# Side-chain replacements in a nanobody against a bacterial growth inhibitor

This site on a growth inhibitor from the Terrabacteria group posed a mixed chemical problem. Hydrophobic side chains lay among charged loops and exposed backbone, so a binder had to cover greasy surface while satisfying the polar groups beside it.

Target sequence: MMISSKPSIGDIWLAWVEFADHPNVGKVRPVVVIDVQNDTCTVVAAKITSKNLEVDSSGKCIPILDWATYGLRRPSYIRLDQKLELSFEKLLRDAPIGRLSRIYLDVISDALNNL

Starting nanobody: EVQLLESGGGEVQPGGSLRLSCAASGFPVSLLYMSWYRQAPGKQREWVSTIRRSGSTIYAESVKGRFTISRDNAKNTLYLQMSSLRAEDTAVYYCAALILPGTGPDIDGVPGRKYWGQGTLVTVKP

Folding the sequences together gives this model.
Amino acid sequence: MMISSKPSIGDIWLAWVEFADHPNVGKVRPVVVIDVQNDTCTVVAAKITSKNLEVDSSGKCIPILDWATYGLRRPSYIRLDQKLELSFEKLLRDAPIGRLSRIYLDVISDALNNL
Amino acid sequence: EVQLLESGGGEVQPGGSLRLSCAASGFPVSLLYMSWYRQAPGKQREWVSTIRRSGSTIYAESVKGRFTISRDNAKNTLYLQMSSLRAEDTAVYYCAALILPGTGPDIDGVPGRKYWGQGTLVTVKP
């Protein structure tokens, strides 16, 4: 019997994200947990993307410069304009693949306040 | 080609117990993320419980302590043991399985597919 981790703010999880218009199909992709609602077993998460051609015109795309430290495999960006509400079962594996440092959490908080 | 067939639903008194089964074919249950969902009349389908490939389990708060998810790899079957049943547990219960074609973080996403059974009705008498 295994005990799975509960999600915490700053965790990077692999998550099952369904396509909005295509039932029963989706992708597994990394997300950053930015809020946790334990009583409903849901998180608010931000998508992570590797698109290095993406232009951040809104200030809501935060580069992860030390991406390998957090279990990512290539240069990555946090998309605060692409948030998801996910129930816990959509967070895959038994544990997050990484956890952001306090510096990133402060940057995220500042970015969300300056919407 | 994964097929899921639920059974074990029926009528039960409040406080009673019932065990649901979900027989899987086309893929080993030991390699799936398997879940139970339920849908009461006029309501949206809601998640109940999940067993991960590792065997770890998670539960919705409304059923924690009353329901137990398990699987039998030799019979290729998922179970939901329900006890202390209440009127609000009345619903059609669905088995679901998620097949993932790989592991590891891929920023572009790794495609997957979710499969559903046809459902089994649980009625808790008033």

Every structure and binding outcome described here was computed, not measured. Numbering runs sequentially along each chain and follows no antibody scheme. Each design was made from, and compared with, the incumbent, the best design up to that point.

## R52Q and S54R

Together, R52Q and S54R in CDR2 were predicted to destabilize the complex. Arg52 had hydrogen-bonded to the target's Ser4 and the backbone of Leu91 and Arg93, while Ser54 had engaged target Met2 and Asp94. The variant could not be placed reliably, and neither replacement could be blamed alone.

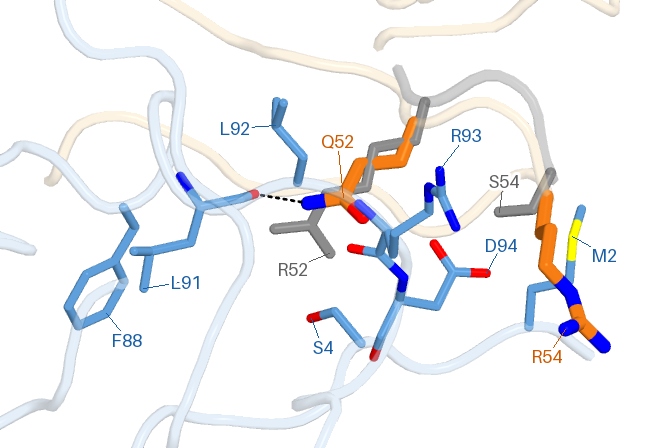
R52Q and S54R near target Met2, Ser4, Arg93 and Asp94, with old side chains gray, new ones orange and target residues blue. These views use one predicted model apiece and draw its polar contacts as dashes; the text follows the consensus of the predictions, so the two can differ.

## Y33F

Y33F in CDR1 gave a predicted gain and became the incumbent. The ring still rested against target Leu92 but lost its hydrogen bond to the target's Arg93 backbone. Elsewhere, binder Trp47 reached target Phe88 and binder Asp106 paired with target Arg73, while binder Ile107 left target Ile48, Thr49 and Ser50. Perhaps the hydroxyl had not repaid the cost of shedding its water.

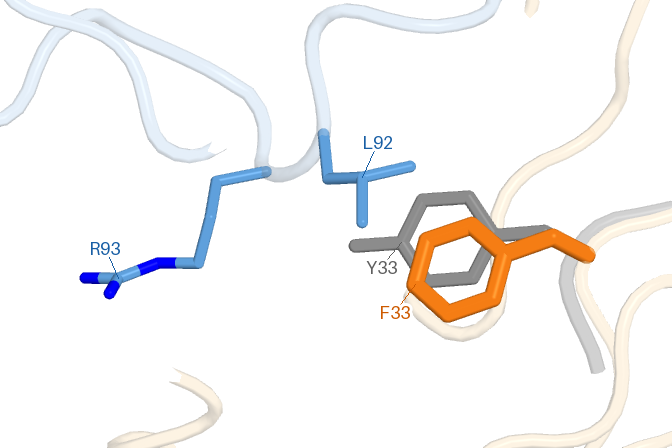
Y33F beside target Leu92 and Arg93.

## L32A

A large predicted gain followed L32A in CDR1, which was carried forward. Neither side chain touched the target consistently. Binder Leu98 picked up target Leu92, and binder Thr50 lost target Glu89. A smaller residue may have let the loops settle differently, but the contacts did not explain so large an effect.

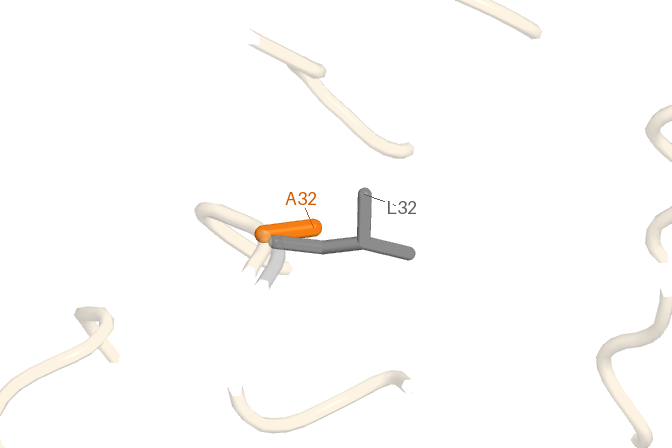
L32A, with no target residue close enough to draw.

## V110L

V110L in CDR3 left predicted stability essentially unchanged and was not kept. Both residues bonded to target Val28 backbone to backbone, an interaction that needs no particular side chain.

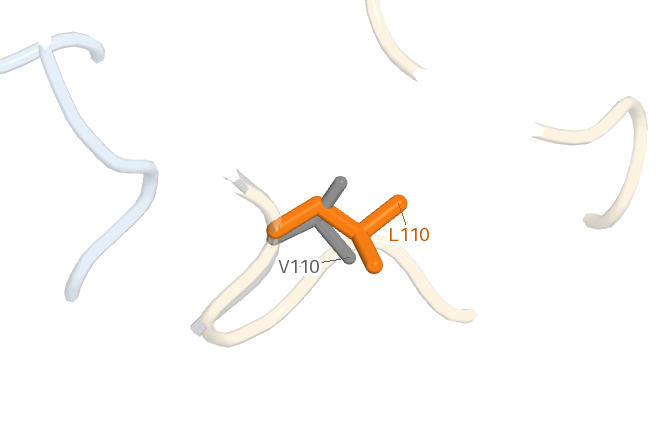
V110L, with no target residue within drawing range.

## F33W and L98A

Combining F33W with L98A in CDR3 was predicted to destabilize the complex severely. Binder Phe33 and Leu98 had shared target Leu92, with Leu98 also covering target Trp16. No dependable binding geometry emerged. Crowding by the indole, lost leucine packing or both could have been responsible.

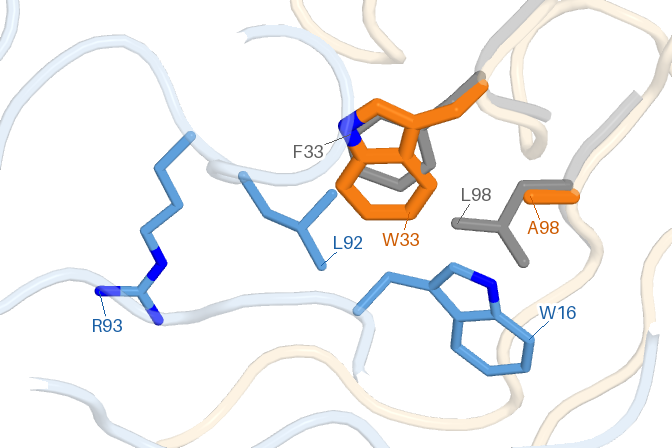
F33W and L98A near target Trp16, Leu92 and Arg93.

## I107L

The CDR3 replacement I107L was predicted to be neutral, so the incumbent stood. Either isomer lay against target Val28 and Leu92, suggesting some tolerance in aliphatic shape, although binder Leu98 lost its own contact with that leucine.

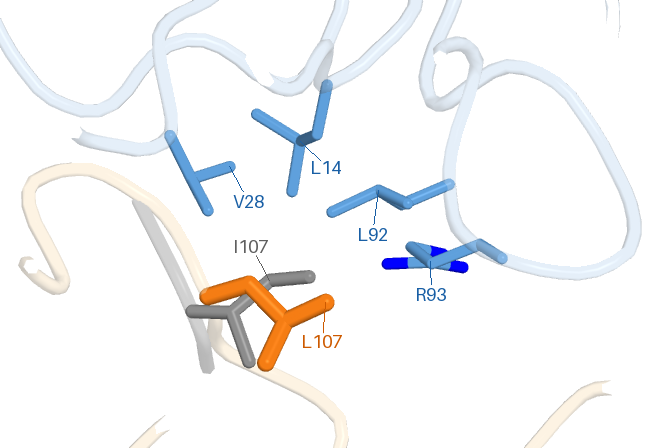
I107L among target Leu14, Val28 and Leu92.

## I107L and D108E

Pairing I107L with D108E also made no appreciable predicted difference. Leu107 behaved as before, while the longer acid at binder position 108 traded target Leu14 for Pro30, apparently an even exchange.

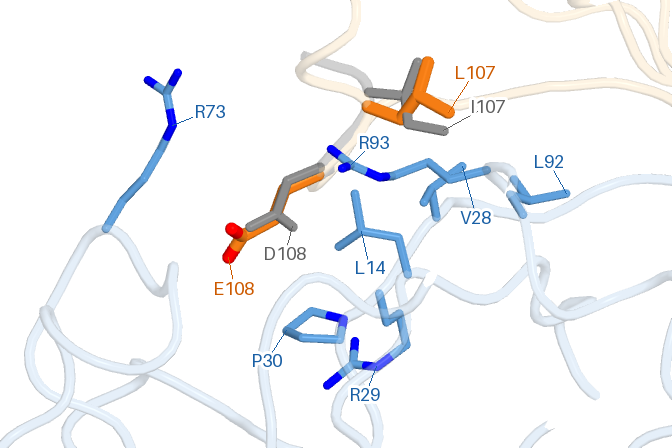
I107L and D108E near target Leu14, Val28, Pro30 and Leu92.

## D106Y and D108E

D106Y with D108E brought a predicted loss. Tyr106 lay against target Leu14 and Arg73 but gave up the aspartate's salt bridge to that arginine, and Glu108 again moved to target Pro30. Binder Leu98 and Ile107 both released target Leu92. The new aromatic contacts seemingly failed to cover these costs.

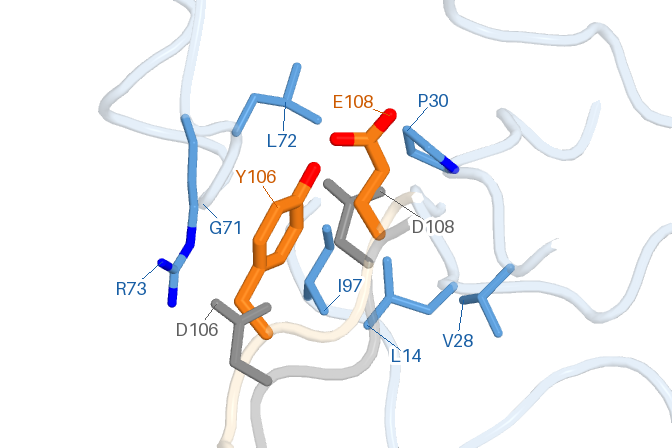
D106Y and D108E near target Leu14, Pro30 and Arg73.

## P111Q

With P111Q in CDR3, predicted stability stayed level, and proline was retained. It had only grazed target Gly26 and Lys27, whereas glutamine settled against target Phe19 and Val25. Added flexibility may have offset the added contact.

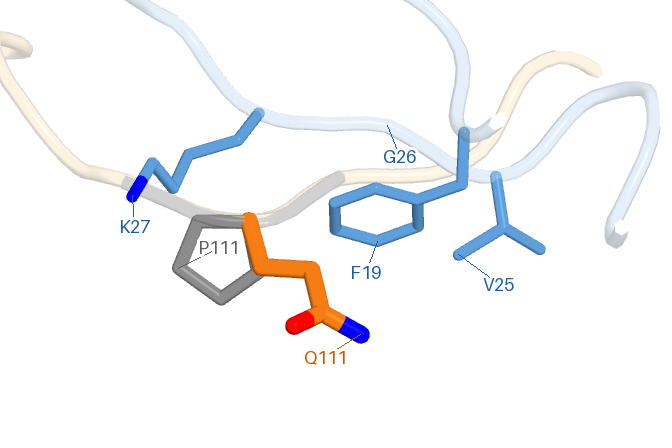
P111Q beside target Phe19, Val25, Gly26 and Lys27.

## D108E

Alone, D108E produced neither a predicted gain nor a loss and was set aside. Glutamate kept target Leu14, reached Pro30 and formed a salt bridge and a backbone hydrogen bond with Arg73. Surface ion pairs compete with water and often yield little. This result pointed to D106Y, alone or in combination, as the likelier source of the earlier loss.

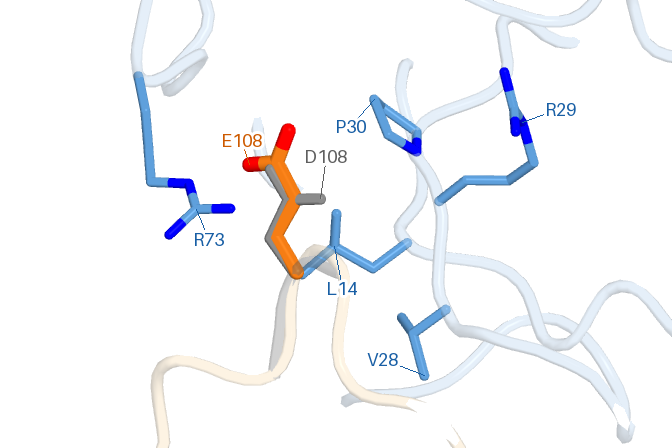
D108E near target Leu14, Pro30 and Arg73.

## R52E

The charge reversal R52E was predicted to destabilize the complex greatly. Arg52 had formed a salt bridge with target Asp94. Glutamate still hydrogen-bonded to the target backbone but put a negative charge beside that aspartate. The nanobody shifted, its Trp47 leaving target Cys41 and Phe88 and its Ser54 releasing target Asp94. Repulsion between the acids was a plausible cause.

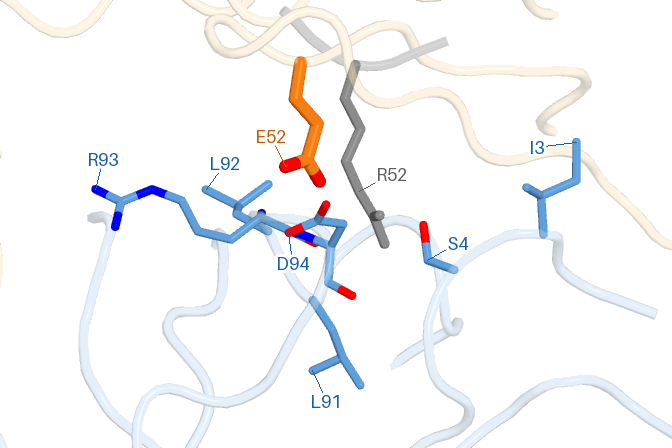
R52E beside target Ser4, Arg93 and Asp94.

## G109M

G109M in CDR3 led to a predicted loss. Glycine had made a main-chain hydrogen bond with target Val28, whereas methionine found no lasting partner. Binder Ile107 came away from target Val28 and Leu92, and binder Leu98 also lost the latter. The loop may depend on a conformation that glycine adopts more easily.

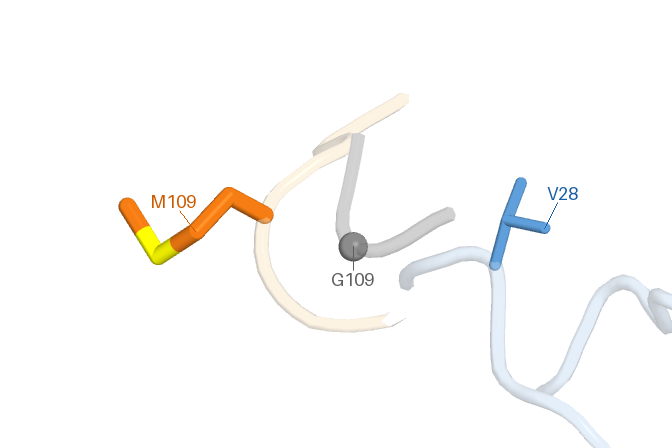
G109M next to target Val28.

## K114H

K114H in CDR3 was predicted to destabilize the complex. Histidine preserved both the packing and the backbone hydrogen bond that lysine had made with target Asn24, so the contacts offered no explanation.

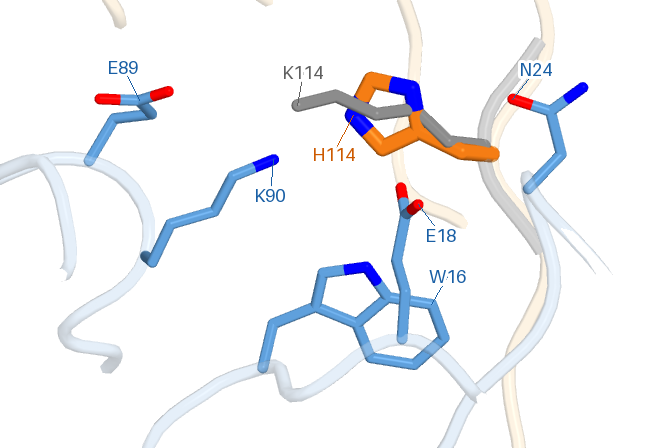
K114H near target Trp16, Glu18 and Asn24.

## R52W

R52W caused a large predicted loss. Tryptophan lay against target Ser4, Arg93 and Asp94 without arginine's hydrogen bond or salt bridge. The nanobody moved, and its framework lost packing between Tyr37 and target Glu89, and between Trp47 and target Cys41 and Phe88. The rigid ring was probably too bulky for the original arrangement.

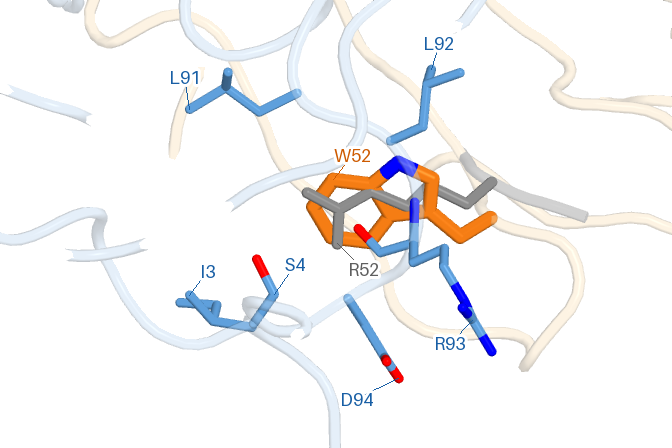
R52W beside target Ser4, Arg93 and Asp94.

## S56V

S56V in CDR2 was predicted to roughly match the incumbent and was not adopted. Serine's hydrogen bond to target Asp94 gave way to packing against target Met2, Ser4 and Asp94, apparently of similar worth.

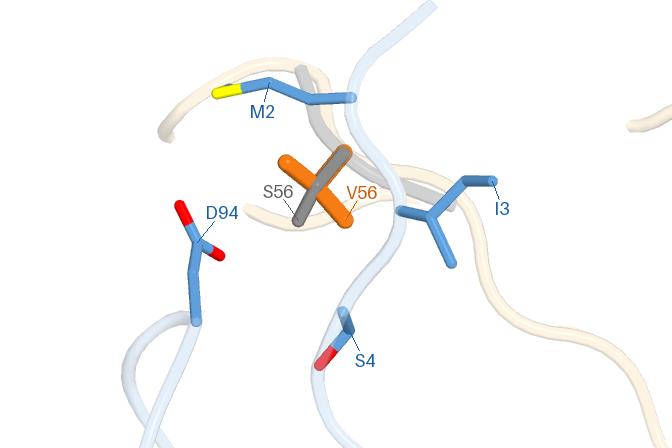
S56V among target Met2, Ser4 and Asp94.

## P101E and D108W

The CDR3 pair P101E and D108W was predicted to stabilize the complex, and both were carried forward. Binder position 101 made no persistent target contact before or after. Where Asp108 had touched only target Leu14, tryptophan spread across Leu14, Pro30, Leu72, Arg73 and Ile97. An indole suits such a broad, mostly nonpolar patch, but neither replacement was tried alone, so the credit belonged to the pair.

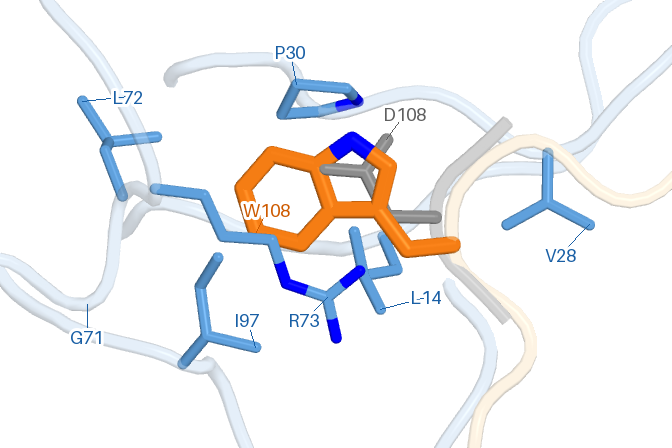
D108W among target Leu14, Pro30, Leu72, Arg73 and Ile97.

## P111Q, revisited

On the new incumbent, P111Q was again predicted to be neutral and was dropped. Glutamine exchanged proline's glancing approach to target Gly26 and Lys27 for contact with target Phe19, without evident benefit.

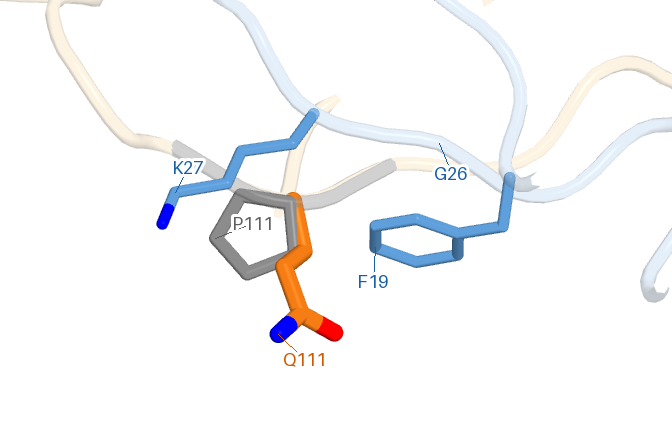
P111Q beside target Phe19, Gly26 and Lys27.

## R52M

R52M left predicted stability about where it was, and arginine stayed. Methionine merely brushed the target, giving up hydrogen bonds to its Ser4, Leu91 and Arg93 and the salt bridge to Asp94. Those bonds therefore looked dispensable, and the losses with glutamate and tryptophan more likely reflected the charge and bulk they introduced.

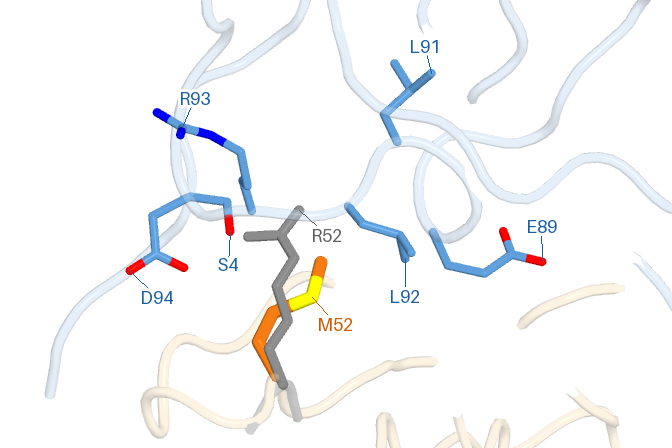
R52M near target Ser4, Leu91, Arg93 and Asp94.

## The design with L32A, Y33F, P101E and D108W

The best design overall carried these four replacements and showed a large predicted gain over the start, with a confidently modelled interface.

Final sequence: EVQLLESGGGEVQPGGSLRLSCAASGFPVSLAFMSWYRQAPGKQREWVSTIRRSGSTIYAESVKGRFTISRDNAKNTLYLQMSSLRAEDTAVYYCAALILEGTGPDIWGVPGRKYWGQGTLVTVKP

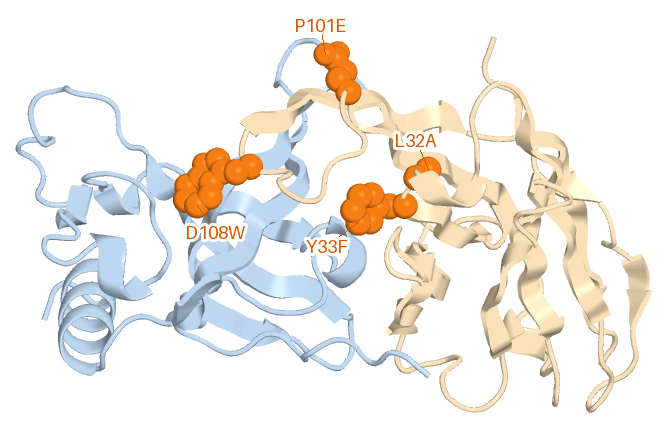
The final complex, with the target pale blue, the binder pale orange and side chains that differ from the start as orange spheres.

## What this target wants from a binder

The predictions favored hydrophobic cover for target Trp16, Val28 and Leu92, supplied by binder Phe33, Leu98, Leu100 and either isoleucine or leucine at 107. They preferred alanine to leucine at binder position 32 and, in company with Glu101, tryptophan at 108 over the target patch around Leu14 and Pro30.

Around this core, the favored models placed binder Tyr37 and Trp47 against target Glu89, paired binder Asp106 with target Arg73, and bonded the CDR3 backbone to target Asn24, Gly26 and Val28. Near target Asp94, they favored a flexible, unbranched arginine or methionine at binder position 52. Positions 56, 110 and 111 of the binder tolerated the alternatives tried.

The predictions argued against glutamate or tryptophan at binder position 52, methionine for Gly109 and histidine for Lys114. They also disfavored the pairs R52Q with S54R, F33W with L98A, and D106Y with D108E.